# A nanobody interface with a bacterial ArsR/SmtB metalloregulator

A helical glutamine, touched by all three loops of the starting nanobody, marks the binding site on this bacterial ArsR/SmtB family transcription factor. All structures and effects described here come from computational prediction, and real binding may differ.

Target sequence: MVNYLAGLDAVFLALADPTRRGMIERLSRGPATVGELGRPFAMTKPAITKHVRTLEQVGLVRRERIGRIHRCTLAPEAMRDAEEWIERHRRFWKSSLDRLTRHVESGDKLTLALTEERDE

Starting nanobody: QVQLVESGGGSVQAGGSLRLSCAASGQIDDNYNLGWFRQAPGKEREGVAALFTALDAAYYADSVKGRFTVSLDNAKNTVYLQMNSLKPEDTALYYCAALDVRRGGRPTISSFQYWGQGTQVTVSA

Modelled complex:
Amino acid sequence: MVNYLAGLDAVFLALADPTRRGMIERLSRGPATVGELGRPFAMTKPAITKHVRTLEQVGLVRRERIGRIHRCTLAPEAMRDAEEWIERHRRFWKSSLDRLTRHVESGDKLTLALTEERDE
Amino acid sequence: QVQLVESGGGSVQAGGSLRLSCAASGQIDDNYNLGWFRQAPGKEREGVAALFTALDAAYYADSVKGRFTVSLDNAKNTVYLQMNSLKPEDTALYYCAALDVRRGGRPTISSFQYWGQGTQVTVSA
């Protein structure tokens, strides 16, 4: 039994921001300070800090202190919840599209619409 | 370090309302996720509501959506749970809890670090 309070809703709300997605992309390549995460964006230090705090509150980022340096790292557990939800529905849609593709015998009028839906 | 003390519990008839309070002895700010949990007799403790202050968002268990509202008064360092349209199945011991977000991880019952002693809510038919 998973009794977590709105974790999935919070994760998706946090991800609905291009700045925060950019920060996550940067962190996928390794740890970073808050300053490093903010460098690509034209915004104030308080605004950058609020974005990082948002990612921390939903559990996508954790912070480690080593001496005077605070490094941010990805915390994969919360992202896994979103990934599982998306994958469950993606498998459903892929299966339905595969059945439709096999049903259409000539295929020409549907070929362009279905080519990008194939997945391994 | 944060100490949490709940109050406002009691007995009410079905359809009634109660407001729970959770006073904190330490500063509760956006470094903390704040939540309400409950435990009915013979059942496991479950999440009721959570407040994510940096997101400016509140989330609720499906069983209480539309009936319960969580809020924070920063000036009083107090978290509230307004419970309306109470049902007998809301009878439980209610806990306030806090999670230091800097540690990371999902806001699940196992990740909350600070807990109050609980306040009893009893809803009669």

Numbering is sequential along each chain, with no antibody scheme, and the glutamine is target Q57. Each round makes replacements in the template, the best design so far.

## The Q57 helix and neighbouring strand

The first round makes A54E/V101Y. Binder A54, in CDR2, rests against target R53 and T54 and forms a backbone hydrogen bond to Q57, while V101, in CDR3, meets target E56 and Q57. In terms of predicted binding, the pair is neither a gain nor a loss, and the template stays. E54 adds a salt bridge to target K50 and Y101 reaches target R53, but binder D30 loses contacts, perhaps cancelling the benefit.

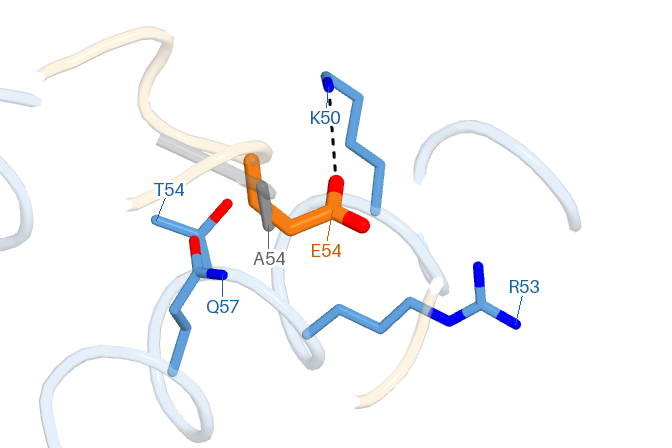
A54E, with the old side chain gray, the new one orange, and target K50, R53, T54 and Q57 blue. Each close-up shows one of several predicted models, with close polar atoms joined by dashes; the text counts only contacts that most of the models share.

Next comes R102K/G105N in CDR3, where R102 pairs backbones with target R63 and G105 grazes target G59 and A75. What happens to modelled binding is that it goes up, making this the template. K102 keeps the hydrogen bond and also leans against R63, whereas N105 only brushes G59. The added packing may help, though neither replacement is tested alone.

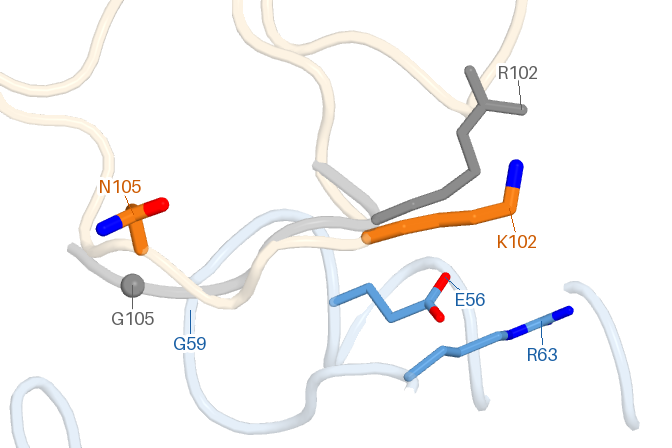
R102K/G105N beside target E56, G59 and R63.

L55P/V101I changes the CDR2 leucine lying against target A10, L13 and T54, and the valine beside target E56 and Q57. When it comes to this pair, predicted binding gets worse. I101 reaches target R53, but P55 retains only T54, and binder T53 loses its hydrogen bonds to target Q57. Proline plausibly both removes hydrophobic bulk and distorts the loop.

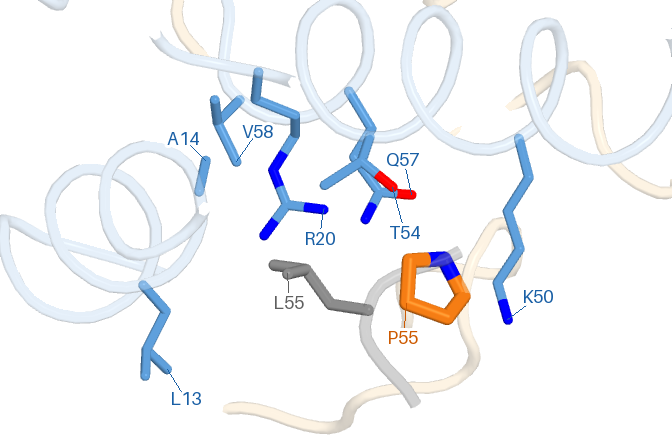
L55P among target L13, T54, Q57 and V58.

In CDR1, N31H/L34E replaces an asparagine that skims target R53 and a leucine without steady target contact. With these tried, binding drops, according to the model. H31 merely grazes target E56 and R63, E34 finds no partner, and binder D30 loses its backbone bond to target Q57. Position 34 probably faces the nanobody's core, where a charge could unsettle the loop.

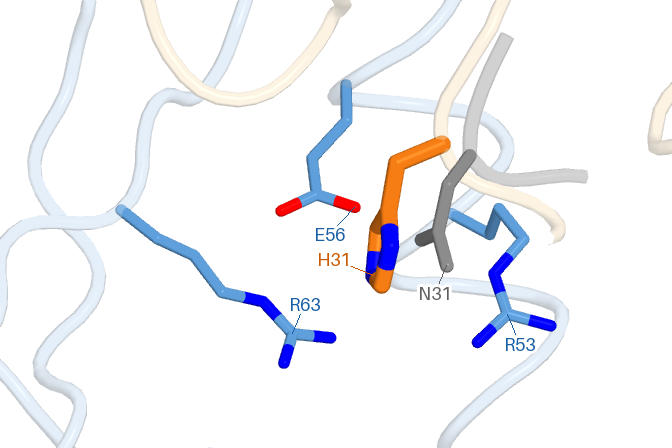
N31H near target R53, E56 and R63.

D30W/G104F alters two loops. Binder D30 lies against target R53 and bonds through its backbone to Q57, while binder G104 lightly touches target G59, V61, R62 and A75. Against the template, the variant is at a large predicted disadvantage. It cannot be placed reliably on the target, so contacts offer no explanation, although either aromatic ring might be too bulky.

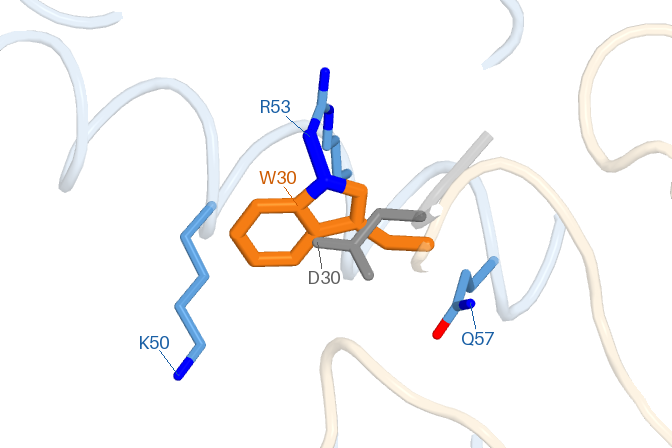
D30W with target K50, R53 and Q57.

## The N-terminal helix and the charged rim

A57Q/K102E changes binder A57, a CDR2 residue just reaching target L13, and reverses the charge of the lysine beside target R63. Owing to these replacements, the modelled complex strengthens, and the variant becomes the template. The binder's new Q57 settles against L13, while E102 stays against R63 and forms a salt bridge with target R53. An acid should suit this arginine-rich rim, though the glutamine's packing may contribute too.

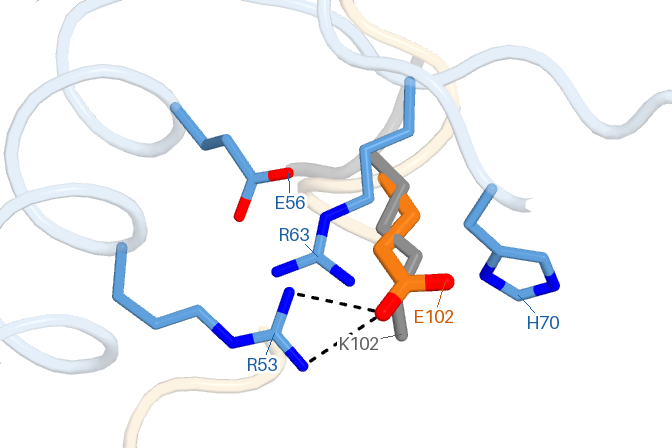
K102E among target R53, E56, R63 and H70.

In G35I/Y59K, the CDR1 glycine initially grazes target Y4, and the CDR2 tyrosine covers target L5, A6, D9 and A10. For predicted binding, this is a long step backward from the template. No dependable bound arrangement emerges. Lysine may be a poor substitute for a ring on this largely nonpolar patch, or isoleucine may not fit where glycine sits.

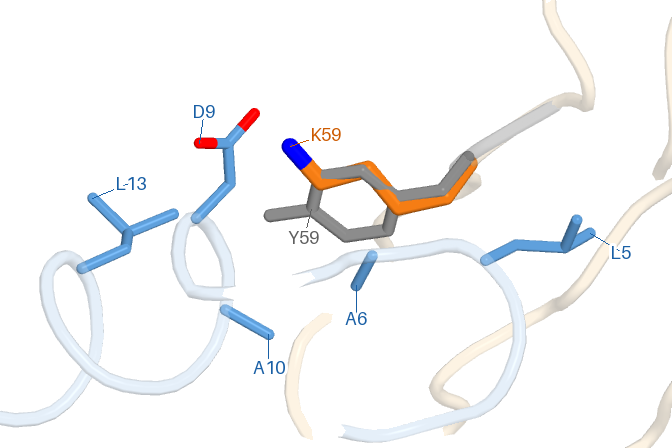
Y59K laid onto the template's pose, with target L5, A6, D9, A10 and L13.

L99K/S110E places charges at two CDR3 positions that lack steady target contact. What computed binding does here is go up, and both replacements enter the template. Neither new residue engages the target steadily, but binder E102 gains a salt bridge to target R65, and binder R106 regains its packing against target D81. The effect seems indirect, possibly through the shape of CDR3.

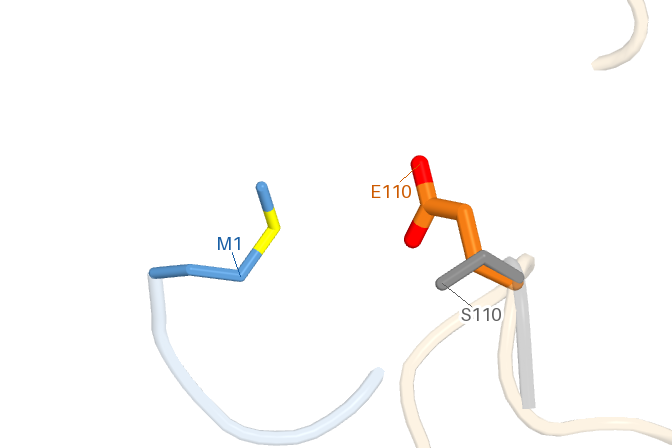
S110E with target M1.

## The nonpolar centre and the CDR3 edge

F52L/N105G replaces the CDR2 phenylalanine spanning target A6, A10, Q57 and V58, and restores glycine where binder N105 brushes target G59. As for expected binding, it gets worse. L52 keeps only A6 and Q57, binder L55 leaves target A10, and binder P107 loses its backbone bond to target Y4. G105 makes only glancing contacts. Leucine may be too small to bridge the two helices, but this round cannot separate the replacements.

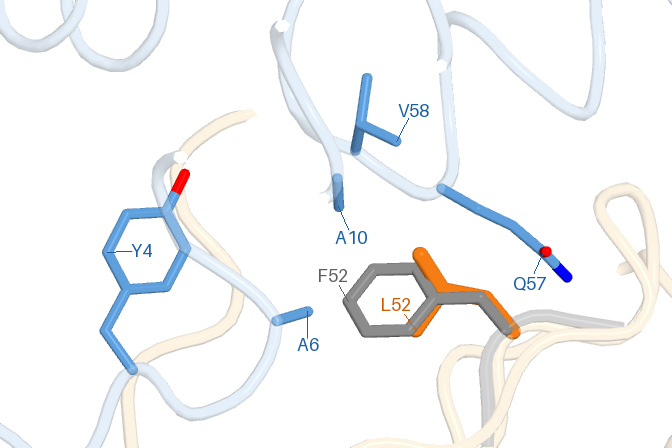
F52L among target Y4, A6, A10, Q57 and V58.

N31D/F52L combines the same leucine with a change at binder N31, which hydrogen bonds to target R53. Once this pair is tried, binding falls in the model. D31 forms a salt bridge with R53, but L52 holds only target A6, and binder E102 loses its bridge to target R65. Suspicion falls on the shared loss of the ring.

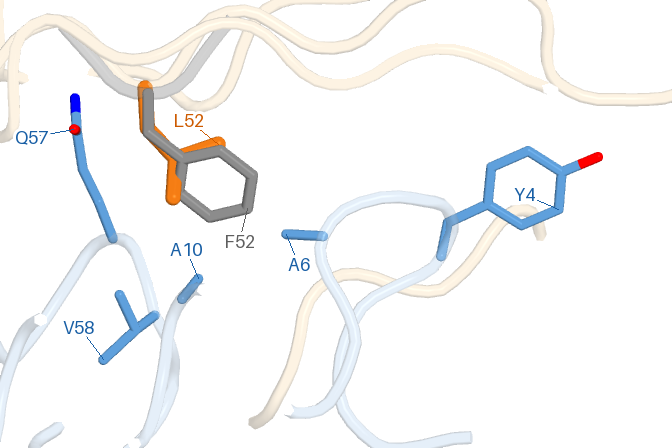
F52L with target A6, A10, Q57 and V58.

N31D/N105G keeps the phenylalanine and changes the two asparagines, near target R53 and G59 respectively. Between variant and template, predicted binding is a tie, so the template is retained. D31 again pairs with R53 and G105 skims target G59 and A75, while the links to target R65 and Y4 from binder E102 and P107 lapse. Since these replacements are tolerated together, F52L is the likely cause of the preceding two declines.

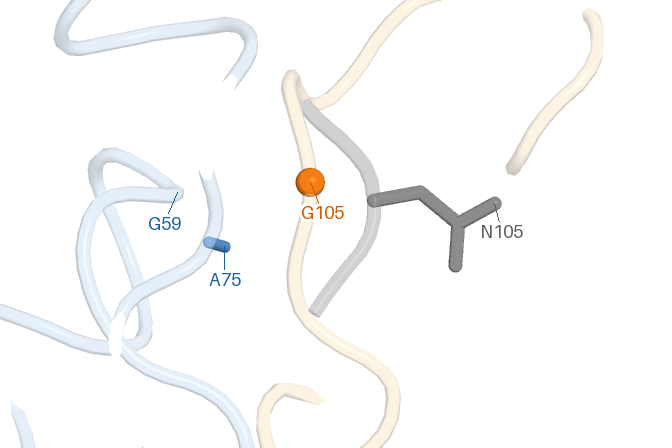
N105G near target G59 and A75.

E102S/P107G alters two CDR3 attachments. E102 packs and pairs backbones with target R63 and bridges to R65, while P107 rests on target N3 and pairs backbones with Y4. With these replacements, the predicted complex weakens greatly. S102 scarcely reaches R63, and G107 only brushes N3 and Y4. Losing both a complementary charge and proline's rigidity probably loosens the loop.

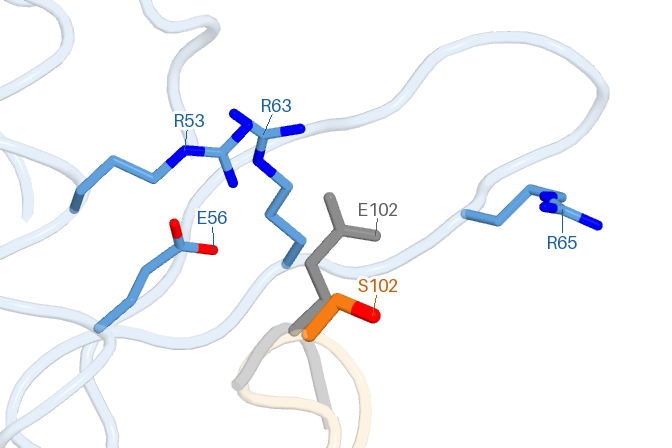
E102S beside target R53, E56, R63 and R65.

Also in CDR3, G104A/I109L changes the glycine that skims target G59, V61, R62 and A75, and an isoleucine with no stable target partner. When it comes to modelled binding, the variant fares worse. A104 grazes only R62, L109 brushes target Y4, and binder R106 no longer packs against target D81. Both variants replacing G104 decline, suggesting a need for glycine's size or flexibility, although each carries another replacement.

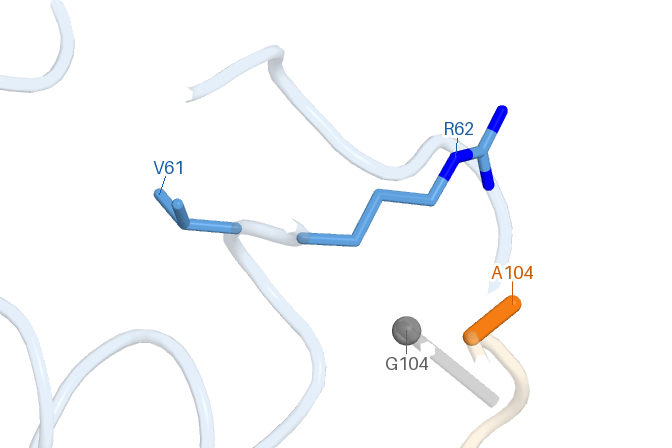
G104A beside target V61 and R62.

## The patch around target L5 and A6

F52L/Y59F changes both CDR2 rings, F52 over target A6, A10, Q57 and V58, and Y59 over target L5, A6, D9 and A10. With this combination, binding drops in the prediction. F59 preserves the tyrosine's packing and adds target L13, but L52 loses A10 and V58, and binder L55 slips off A10 and L13. The leucine at 52 again looks the likelier cause.

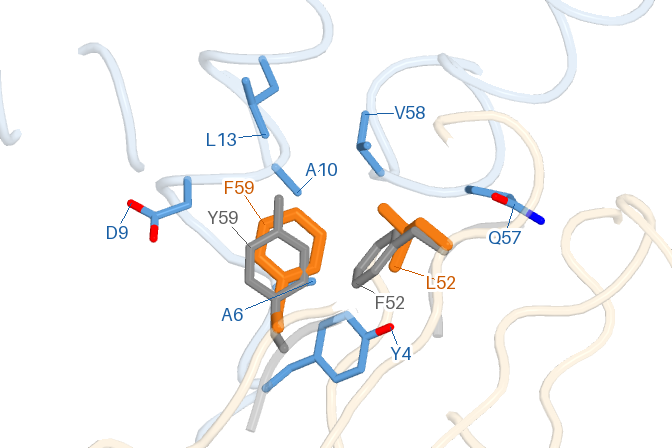
F52L/Y59F with target A6, D9, A10, L13, Q57 and V58.

A50S/Y59T replaces the CDR2 alanine against target Y4 and L5, along with that same tyrosine. Set against the template for computed binding, the variant concedes the advantage. S50 has no steady contact, T59 only grazes target G7, and binder F52 loses target A6. Small polar side chains probably cover this patch poorly.

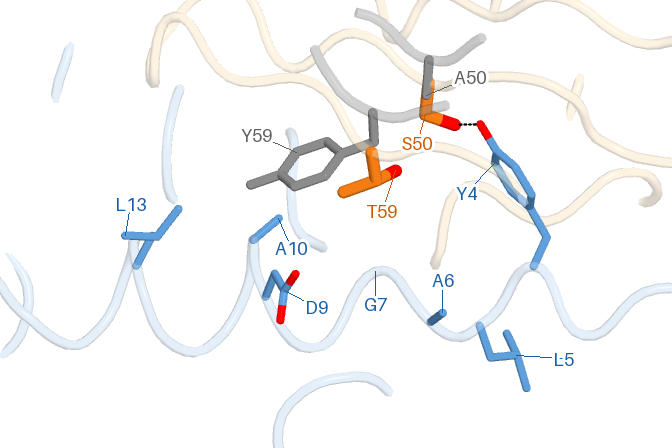
A50S/Y59T with target Y4, L5, A6, G7, D9 and A10.

## The interface as a whole

The best design comes from the eighth round and carries A57Q/L99K/R102E/G105N/S110E. It is predicted to bind far better than the starting nanobody.

Final sequence: QVQLVESGGGSVQAGGSLRLSCAASGQIDDNYNLGWFRQAPGKEREGVAALFTALDQAYYADSVKGRFTVSLDNAKNTVYLQMNSLKPEDTALYYCAAKDVERGNRPTIESFQYWGQGTQVTVSA

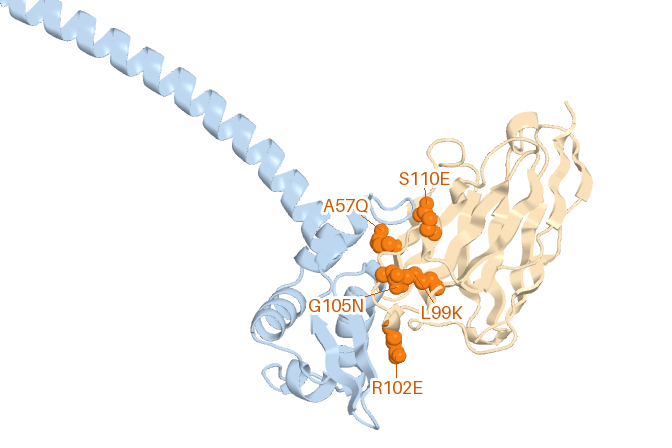
The final complex, with the target pale blue, the binder pale orange, and side chains differing from the start as orange spheres.

The predictions favor a largely hydrophobic CDR2 across the target's N-terminal segment and adjoining helices: alanine at 50, aromatic rings at 52 and 59, and leucine at 55, with binder Q57 extending the cover to target L13. Target Q57 is held by hydrogen bonds, many involving backbone, from binder D30, Y32, N33, T53 and A54.

Around this centre, they favor complementary charges, with binder D30 facing target K50, binder E102 facing target R65, and binder R106 facing target E77 and D81. CDR3 fares best with G104 and P107 retained and the K99/E110 pair added.

They argue against shrinking the CDR2 rings, placing proline at 55 or charge at 34 or 59, and adding bulk at 30, 35 or 104. Because every replacement is made in a pair, these preferences remain inferences, with the best support for keeping F52.